The binder covers a patch of small ribosomal subunit protein bS6, from a candidate division TA06 bacterium, where β-strands present aromatic and aliphatic side chains beside a loop.

Target sequence: MREYEMIVIFRPALEEAGLEEEIEKVSGLIKNDGTVTEINRWGTKPLSYEIAKERNGIYVLFRFQSEPSVLPELRRELQLDEQVLRQRIVLSGASEQASAEEVPDTGDKGGDEKS

The starting design is a helical minibinder of 83 residues: GEEEEIEELLAYIEPGDELPPLPEDFTEADAQRNLQLARGYRRRVRRARREGDATRYRRYLFFLKQAAIMILLYRRREAARRQ

Predicted structure:
């Protein structure tokens, strides 16, 4: 069992019911051989570049534990899903360590205020 | 100046981060838009870290990295074209 984080970007036109169906679909794929530990809806955000003629997407973070064998199937199913613009999966522990070590102390002082 | 700022933004990119292909129709205007996005997310990353908000810190850092990667790829393509 390994811990993973996955960002899935859905088409921005999805209404709440459709988004809920997509989240349940993704969760179901993970639960075949894993456990979903957290789901965070980040909301509609600008894309860094256009994907399938969309300039925005609905971002949802999934945290889960699974065997590595879940990942190829998960990627394949999401690539076939017309409502998914993109997905990205990373090891959760590695990402958390890098985040804790990367933020420079000088950044705390320089970006603070509009005073 | 701006070059020093861009270097700082690019420093958020980690060795293990995925680098998508740069769309062939990606323009200088797109790069400038990503620079503005990166500036805004950097401010939010700094605020979230100062406030101890790990959830927002990770979210804004993701978007900051995404924008910084596009700036990096654009600069690499433009440097190659000058040769």
């Amino acid at each position: 069992m390994r811990e993973y984080e996955m960002i899935v970007i859905f088409r921005p036109a999805l209404e709440e019911a459709g988004l809920e169906e997509e989240i349940e679909k993704v969760s179901g794929l993970i639960k075949n051989d894993g456990t979903v530990t957290e789901i965070n809806r980040w909301g509609t955000k600008p894309l860094s570049y256009e994907i399938a003629k969309e300039r925005n997407g609905i971002y949802v973070l999934f945290r889960f534990q699974s065997e590595p064998s879940v990942l190829p199937e998960l990627r394949r199913e999401l690539q076939l899903d017309e409502q998914v613009l993109r997905q990205r999966i990373v090891l959760s522990g590695a990402s958390e360590q890098a985040s804790a070590e990367e933020v420079p102390d000088t950044g705390d002082k320089g970006g603070d205020e509009k005073s | 100046g701006e070059e020093e700022e861009i270097e700082e933004l690019l420093a958020y990119i980690e060795p293990g981060d995925e680098l998508p292909p740069l769309p062939e129709d990606f323009t200088e205007a797109d790069a400038q838009r990503n620079l503005q996005l990166a500036r805004g997310y950097r401010r939010r990353v700094r605020r979230a870290r100062r406030e101890g908000d790990a959830t927002r810190y990770r979210r804004y850092l993701f978007f900051l990295k995404q924008a910084a990667i596009m700036i990096l790829l654009y600069r690499r393509r433009e440097a190659a074209r000058r040769q």

All structures and binding effects here are computed, and none has been measured. Each variant is made from the working design, the best binder so far, and compared with it.

What happens on mutating Arg43 to Met, at a position in binder helix 2 with no steady target contact? Predicted affinity is about level, and the starting design stays. Met43 finds no lasting partner either, although the pose shifts and binder Tyr57 meets target Pro104. The position probably contributes little here.

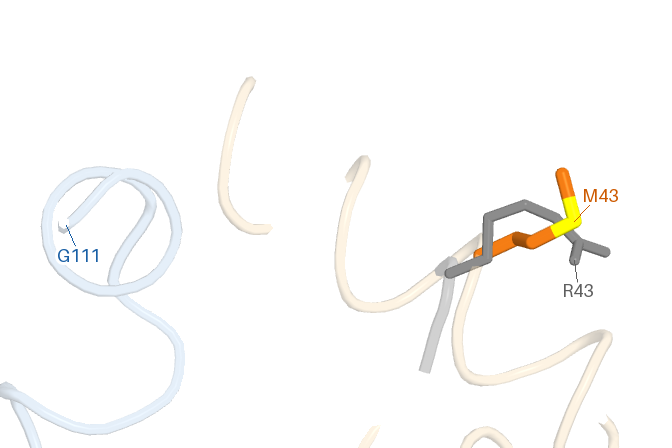
Arg43 to Met near target Gly111, with the old side chain gray, the new one orange and the target blue. Each close-up shows one of several predicted models, with close polar atoms joined by dashes; only those that persist from model to model count as bonds in the text.

How does the binder respond to Ile13 to Met, Pro20 to Leu and Phe26 to Tyr? Of these loop residues, Ile13 has no steady partner, Pro20 rests against target Arg86, and Phe26 against target Tyr49. The result is a predicted loss, and the variant cannot be placed reliably. Losing proline's rigidity or adding a hydroxyl beside target Tyr49 might unsettle the loop, but the effects cannot be separated.

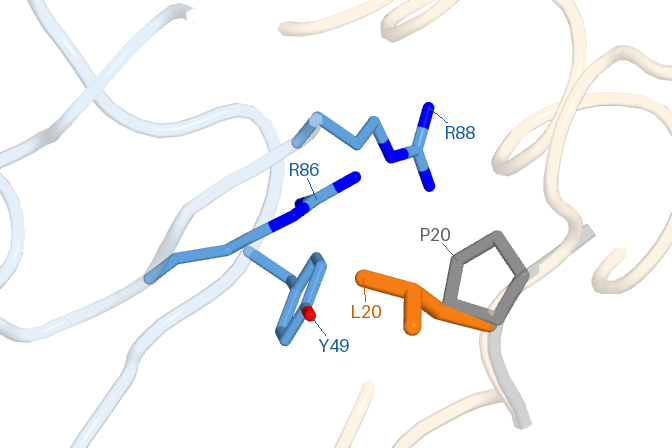
Pro20 to Leu, with target Tyr49, Arg86 and Arg88.

What follows from Glu14 to Thr, Arg59 to Lys and Phe62 to Trp? Binder Glu14 grazes target Ala98. In helix 3, Arg59 lies against target Trp42, and Phe62 sits on the strand residues Ile7, Trp42 and Tyr59 of the target.

Predicted affinity rises, and this becomes the working design. Thr14 has no steady contact, while Lys59 and Trp62 keep the old partners, with Lys59 also near the like charge of target Lys45. In the shifted pose, binder Gln66 hydrogen-bonds to target Arg88 and binder Met70 reaches target Ser48. Helix 3 may be better seated, though no single mutation can take the credit.

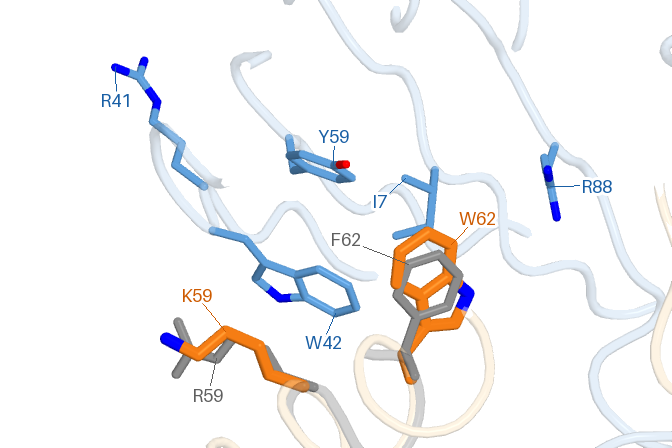
Phe62 to Trp and Arg59 to Lys, with target Ile7, Trp42, Tyr59 and Arg88.

What if Gly16 to Ser is paired with the reversal Trp62 to Phe? Gly16 is a loop residue without a steady partner, and Trp62 covers target Ile7, Trp42 and Tyr59. The modelled interaction is essentially unchanged, so neither mutation is kept. Ser16 stays free, Phe62 covers the same patch, and binder Met70 loses target Ser48. Either ring seems able to serve this hydrophobic surface.

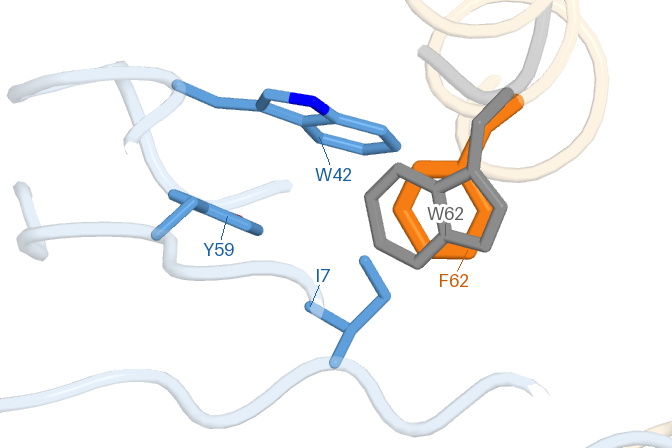
Trp62 to Phe, with target Ile7, Trp42 and Tyr59.

How does Arg58 to Lys fare, given that this helix 3 arginine sits near the like charge of target Arg63? Predicted affinity holds steady, and the working design keeps Arg58. Lys58 forms a salt bridge with target Glu5, and binder Tyr12 and Arg46 pick up contacts along target residues 103 to 105. The nearby positive charge remains, however, and binder Met70 loses target Ser48, so the changes may offset one another.

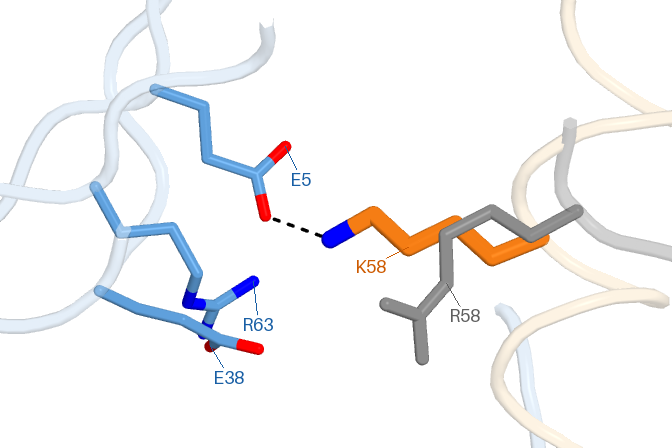
Arg58 to Lys, with target Glu5, Glu38 and Arg63.

What does Met70 to Val do where binder helix 3 meets Ser48 and Tyr49 of the target loop? It brings a large predicted gain and is carried forward. Val70 touches the same residues in a shifted pose, so the contacts alone do not explain the gain. A short, branched side chain may fit this loop more snugly, and it has less flexibility to lose on binding than methionine.

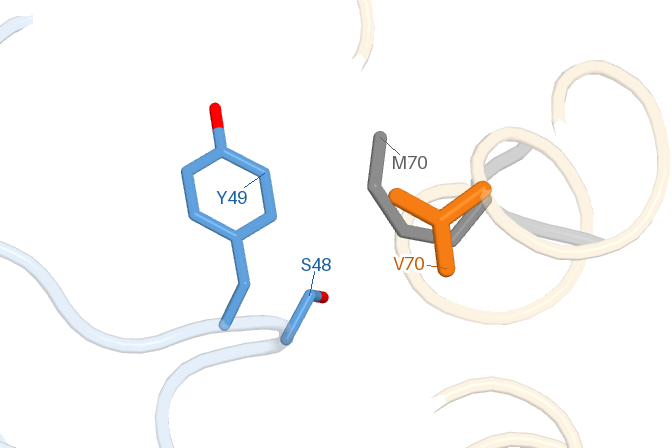
Met70 to Val, with target Ser48 and Tyr49.

What comes of Glu18 to Asp, Arg33 to Glu and Asn34 to Lys? Binder Glu18 brushes target Arg88. In helix 2, Arg33 hydrogen-bonds to the backbone of target Leu47 while lying near target Arg55, and Asn34 nestles against target Ser48, with hydrogen bonds that include one to its backbone.

Predicted affinity falls sharply, and no dependable pose emerges. Glutamate might seem a good match for target Arg55, but it cannot donate a hydrogen bond as arginine does, and lysine lacks asparagine's compact amide. Disrupted bonding to the target loop is a plausible cause.

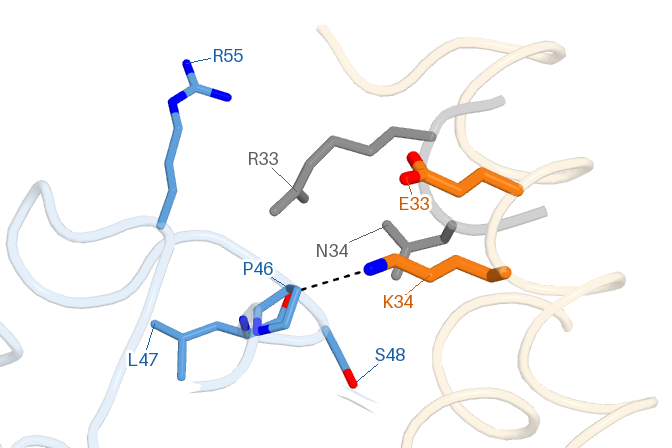
Asn34 to Lys and Arg33 to Glu, with target Pro46, Leu47, Ser48 and Arg55.

How does helix 3 take Arg58 to Ser, Trp62 to Ser and Phe63 to Trp? Arg58 touches target Glu96 and lies near target Arg63, Trp62 covers target Ile7, Trp42 and Tyr59, and Phe63 contacts target Trp42, Lys45 and Tyr59.

The modelled interaction gets much weaker. The binder adopts a different pose, with Ser58 skimming target Ile9 and Tyr59, Ser62 hydrogen-bonding to target Arg88, and Trp63 lacking a steady partner. The likely cost is the loss of aromatic packing on the strands, which a small polar serine cannot supply.

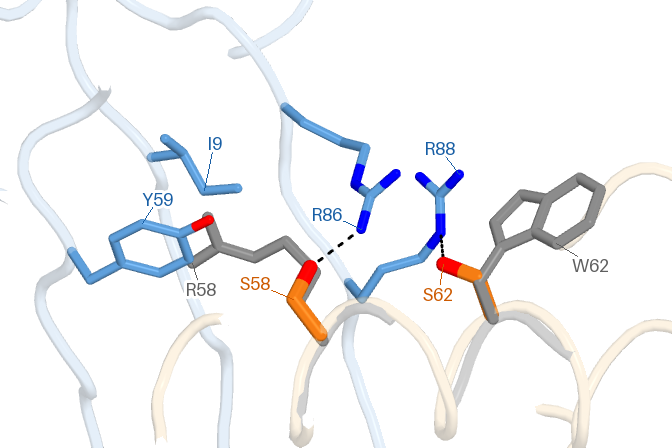
Arg58 to Ser and Trp62 to Ser, with the old binder laid onto the new pose beside target Ile9, Tyr59, Arg86 and Arg88.

With Val70 in the binder, what do Gly16 to Ser and Trp62 to Phe do? Gly16 still has no steady partner, and Trp62 still covers target Ile7, Trp42 and Tyr59.

This time there is a predicted gain, and both enter the working design. Ser16 grazes target Ala94, and Phe62 keeps the hydrophobic patch. As the pose shifts, binder Asp30 forms a salt bridge with target Arg55, and binder Gln66 lies against target Tyr59 and hydrogen-bonds to it. The smaller ring may suit the seating that valine allows, though Ser16 could contribute. The same pair was neutral earlier, so its value depends on the surrounding design.

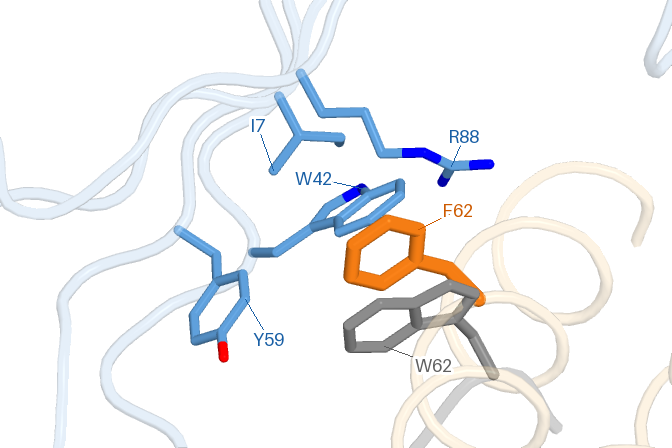
Trp62 to Phe, with target Ile7, Trp42, Tyr59 and Arg88.

What is the effect of Pro23 to Ile with Arg49 to Trp? Binder Pro23 leans on target Tyr49 from a loop, while binder Arg49 in helix 2 only brushes target Ala100 and Val103. A large predicted loss follows. Neither new residue holds a contact, and the binder loses its Asp30 salt bridge, its Gln66 hydrogen bond and the touch of Tyr12 on target Val103. Proline may both shape the loop and fit the tyrosine ring, though Trp49 could share the blame.

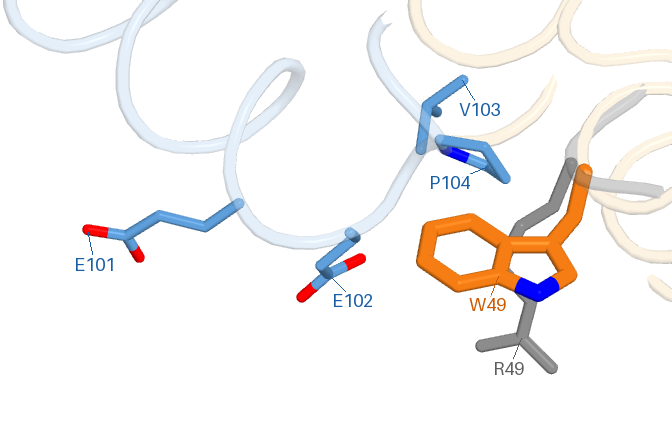
Arg49 to Trp, with the old binder laid onto the new pose beside target Glu101, Glu102, Val103 and Pro104.

Where do Lys59 to Trp and Phe63 to Met lead? Lys59 touches target Trp42 near target Lys45, and Phe63 spans target Trp42, Lys45 and Tyr59.

Predicted affinity drops steeply. Trp59 spreads over target Ile7, Trp42, Tyr59, Val60 and Leu61, but Met63 retains only target Tyr59. Although binder Arg58 and Tyr60 gain contacts, binder Phe62 loses target Trp42 and binder Gln66 loses target Tyr59. The bulky indole may displace its neighbors, or methionine may poorly replace a flat ring.

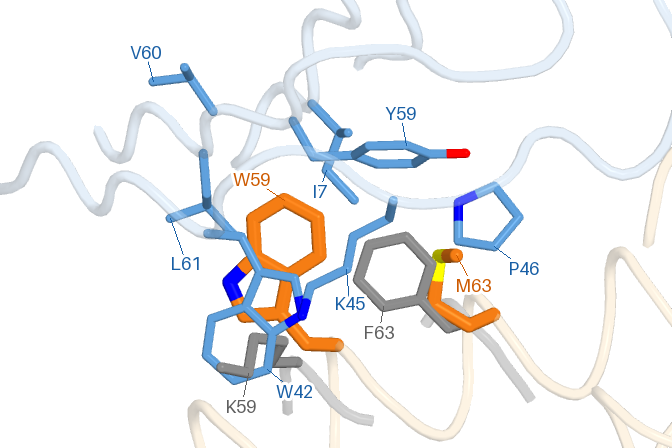
Lys59 to Trp and Phe63 to Met, with target Ile7, Trp42, Lys45, Tyr59 and Leu61.

What about Arg33 to Gln together with Phe63 to Ile? Arg33 bonds to the backbone of target Leu47, and Phe63 rests on target Trp42, Lys45 and Tyr59. The modelled interaction becomes far weaker, with no trustworthy placement of the binder. Glutamine has less reach than arginine and isoleucine lacks an aromatic face, so both sites may suffer.

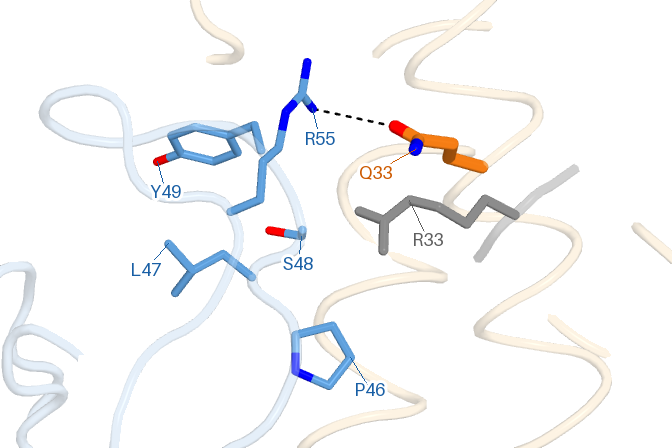
Arg33 to Gln, with target Pro46, Leu47, Ser48, Tyr49 and Arg55.

How do Arg46 to His, Leu61 to Tyr and Gln66 to Tyr play out? Binder Arg46 touches target Asp108, binder Leu61 has no steady partner, and Gln66 hydrogen-bonds to target Tyr59. The predicted loss is large, and the pose is too uncertain to assign contacts. A tyrosine at binder position 66 might crowd a site suited to a slimmer amide, but the other mutations could also matter.

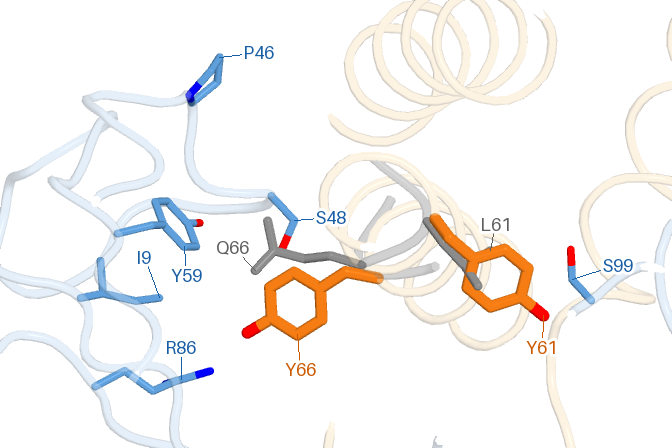
Gln66 to Tyr and Leu61 to Tyr, with the variant laid onto the earlier pose beside target Ile9, Ser48, Tyr59 and Arg86.

What results from Arg43 to Ala, Arg44 to Leu and Phe62 to Tyr? Arg43 lightly touches target Asp112 and Glu113, Arg44 has no steady contact, and Phe62 sits on target Ile7, Trp42 and Tyr59.

Predicted affinity falls a long way. Ala43 and Leu44 have no lasting partners and Tyr62 keeps the patch, yet binder Asp30 and Gln66 lose target Arg55 and Tyr59, respectively. The added hydroxyl may be awkward on this greasy surface, or removing the arginines may lessen attraction to the target's acidic tail.

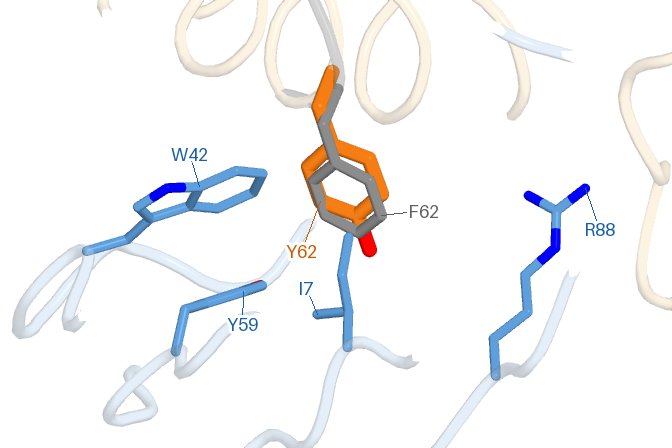
Phe62 to Tyr, with target Ile7, Trp42, Tyr59 and Arg88.

What happens with Asp17 to Ser, Arg33 to Tyr and Tyr41 to Gln? Asp17 now has no steady partner, Arg33 bonds to the backbone of target Leu47, and Tyr41 skims target Lys45 and Pro46.

The modelled interaction weakens greatly. Ser17 and Gln41 hold no contacts, and Tyr33 only grazes target residues 46 to 48. Binder Asn34 gains a hydrogen bond to target Ser48, but the binder's Asp30 salt bridge and Gln66 packing disappear. Loss of the arginine's backbone bond is again a possible cause, though it is not isolated.

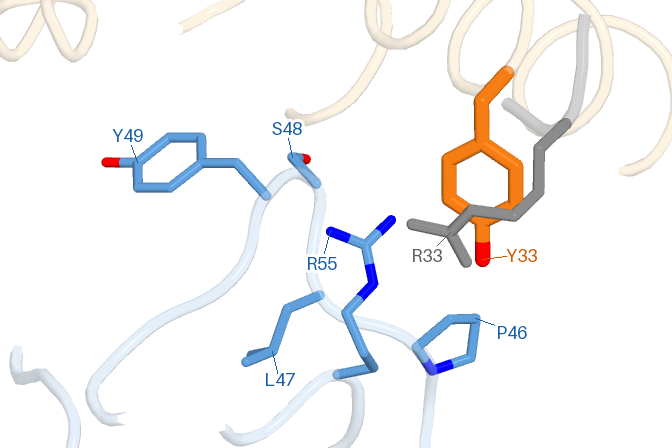
Arg33 to Tyr, with target Pro46, Leu47, Ser48, Tyr49 and Arg55.

How does the design fare with Arg33 to Trp and Arg50 to Lys? Arg33 bonds to the backbone of target Leu47, and Arg50, also in helix 2, forms a salt bridge with target Asp112.

Predicted affinity falls. Trp33 lies against target Pro46 without the backbone bond, and Lys50 has no steady partner. Binder Asn34 gains a hydrogen bond, while binder Tyr12, Asp30 and Gln66 lose contacts. The new packing apparently does not repay the lost polar interactions.

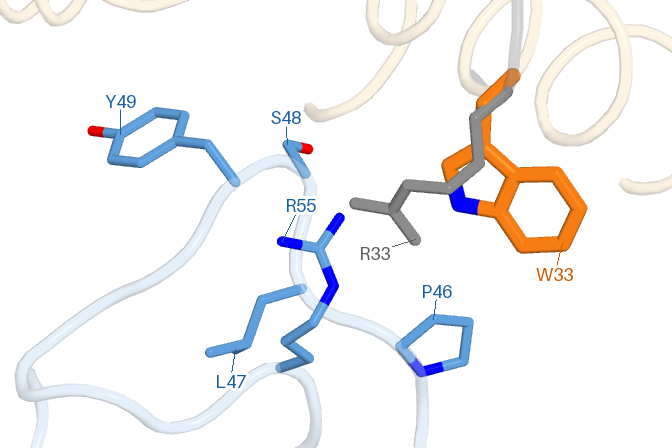
Arg33 to Trp, with target Pro46, Leu47, Ser48, Tyr49 and Arg55.

The best design overall carries Glu14 to Thr, Gly16 to Ser, Arg59 to Lys and Met70 to Val, with Phe62 restored, and shows a large predicted gain over the start.

Its sequence is: GEEEEIEELLAYITPSDELPPLPEDFTEADAQRNLQLARGYRRRVRRARREGDATRYRKYLFFLKQAAIVILLYRRREAARRQ

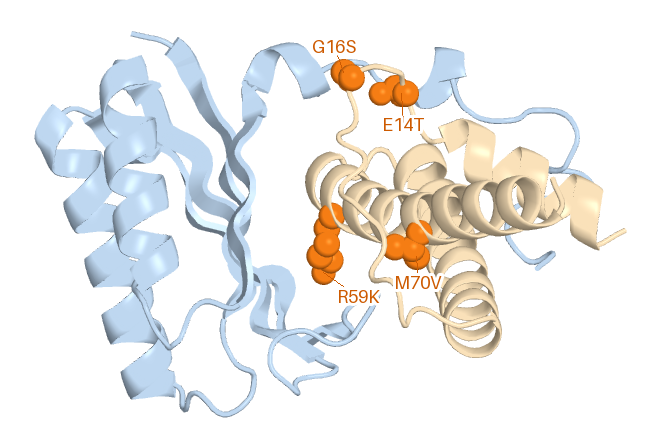
The final complex, with the target pale blue, the binder pale orange and side chains that differ from the start as orange spheres.

Against this target, the predictions favor a helix that lays aromatic rings, binder Phe62 and Phe63, over the patch formed by target Ile7, Trp42 and Tyr59. These are flanked by a slender Lys59 and by Gln66, whose amide bonds to target Tyr59. Tryptophan is also tolerated at binder position 62. The clearest single preference is for compact valine over methionine at binder position 70, against target Ser48 and Tyr49.

Along the target loop, the predictions favor hydrogen bonds to the backbone from binder Arg33 and Asn34, an acidic Asp30 opposite target Arg55, and the rings of binder Pro23 and Phe26 against target Tyr49. They disfavor replacing binder Arg33, Phe63 or the loop prolines at 20 and 23, putting serine or tyrosine at 62, and adding bulky aromatics at 59 or 66, although each of these cautions rests on variants with several mutations.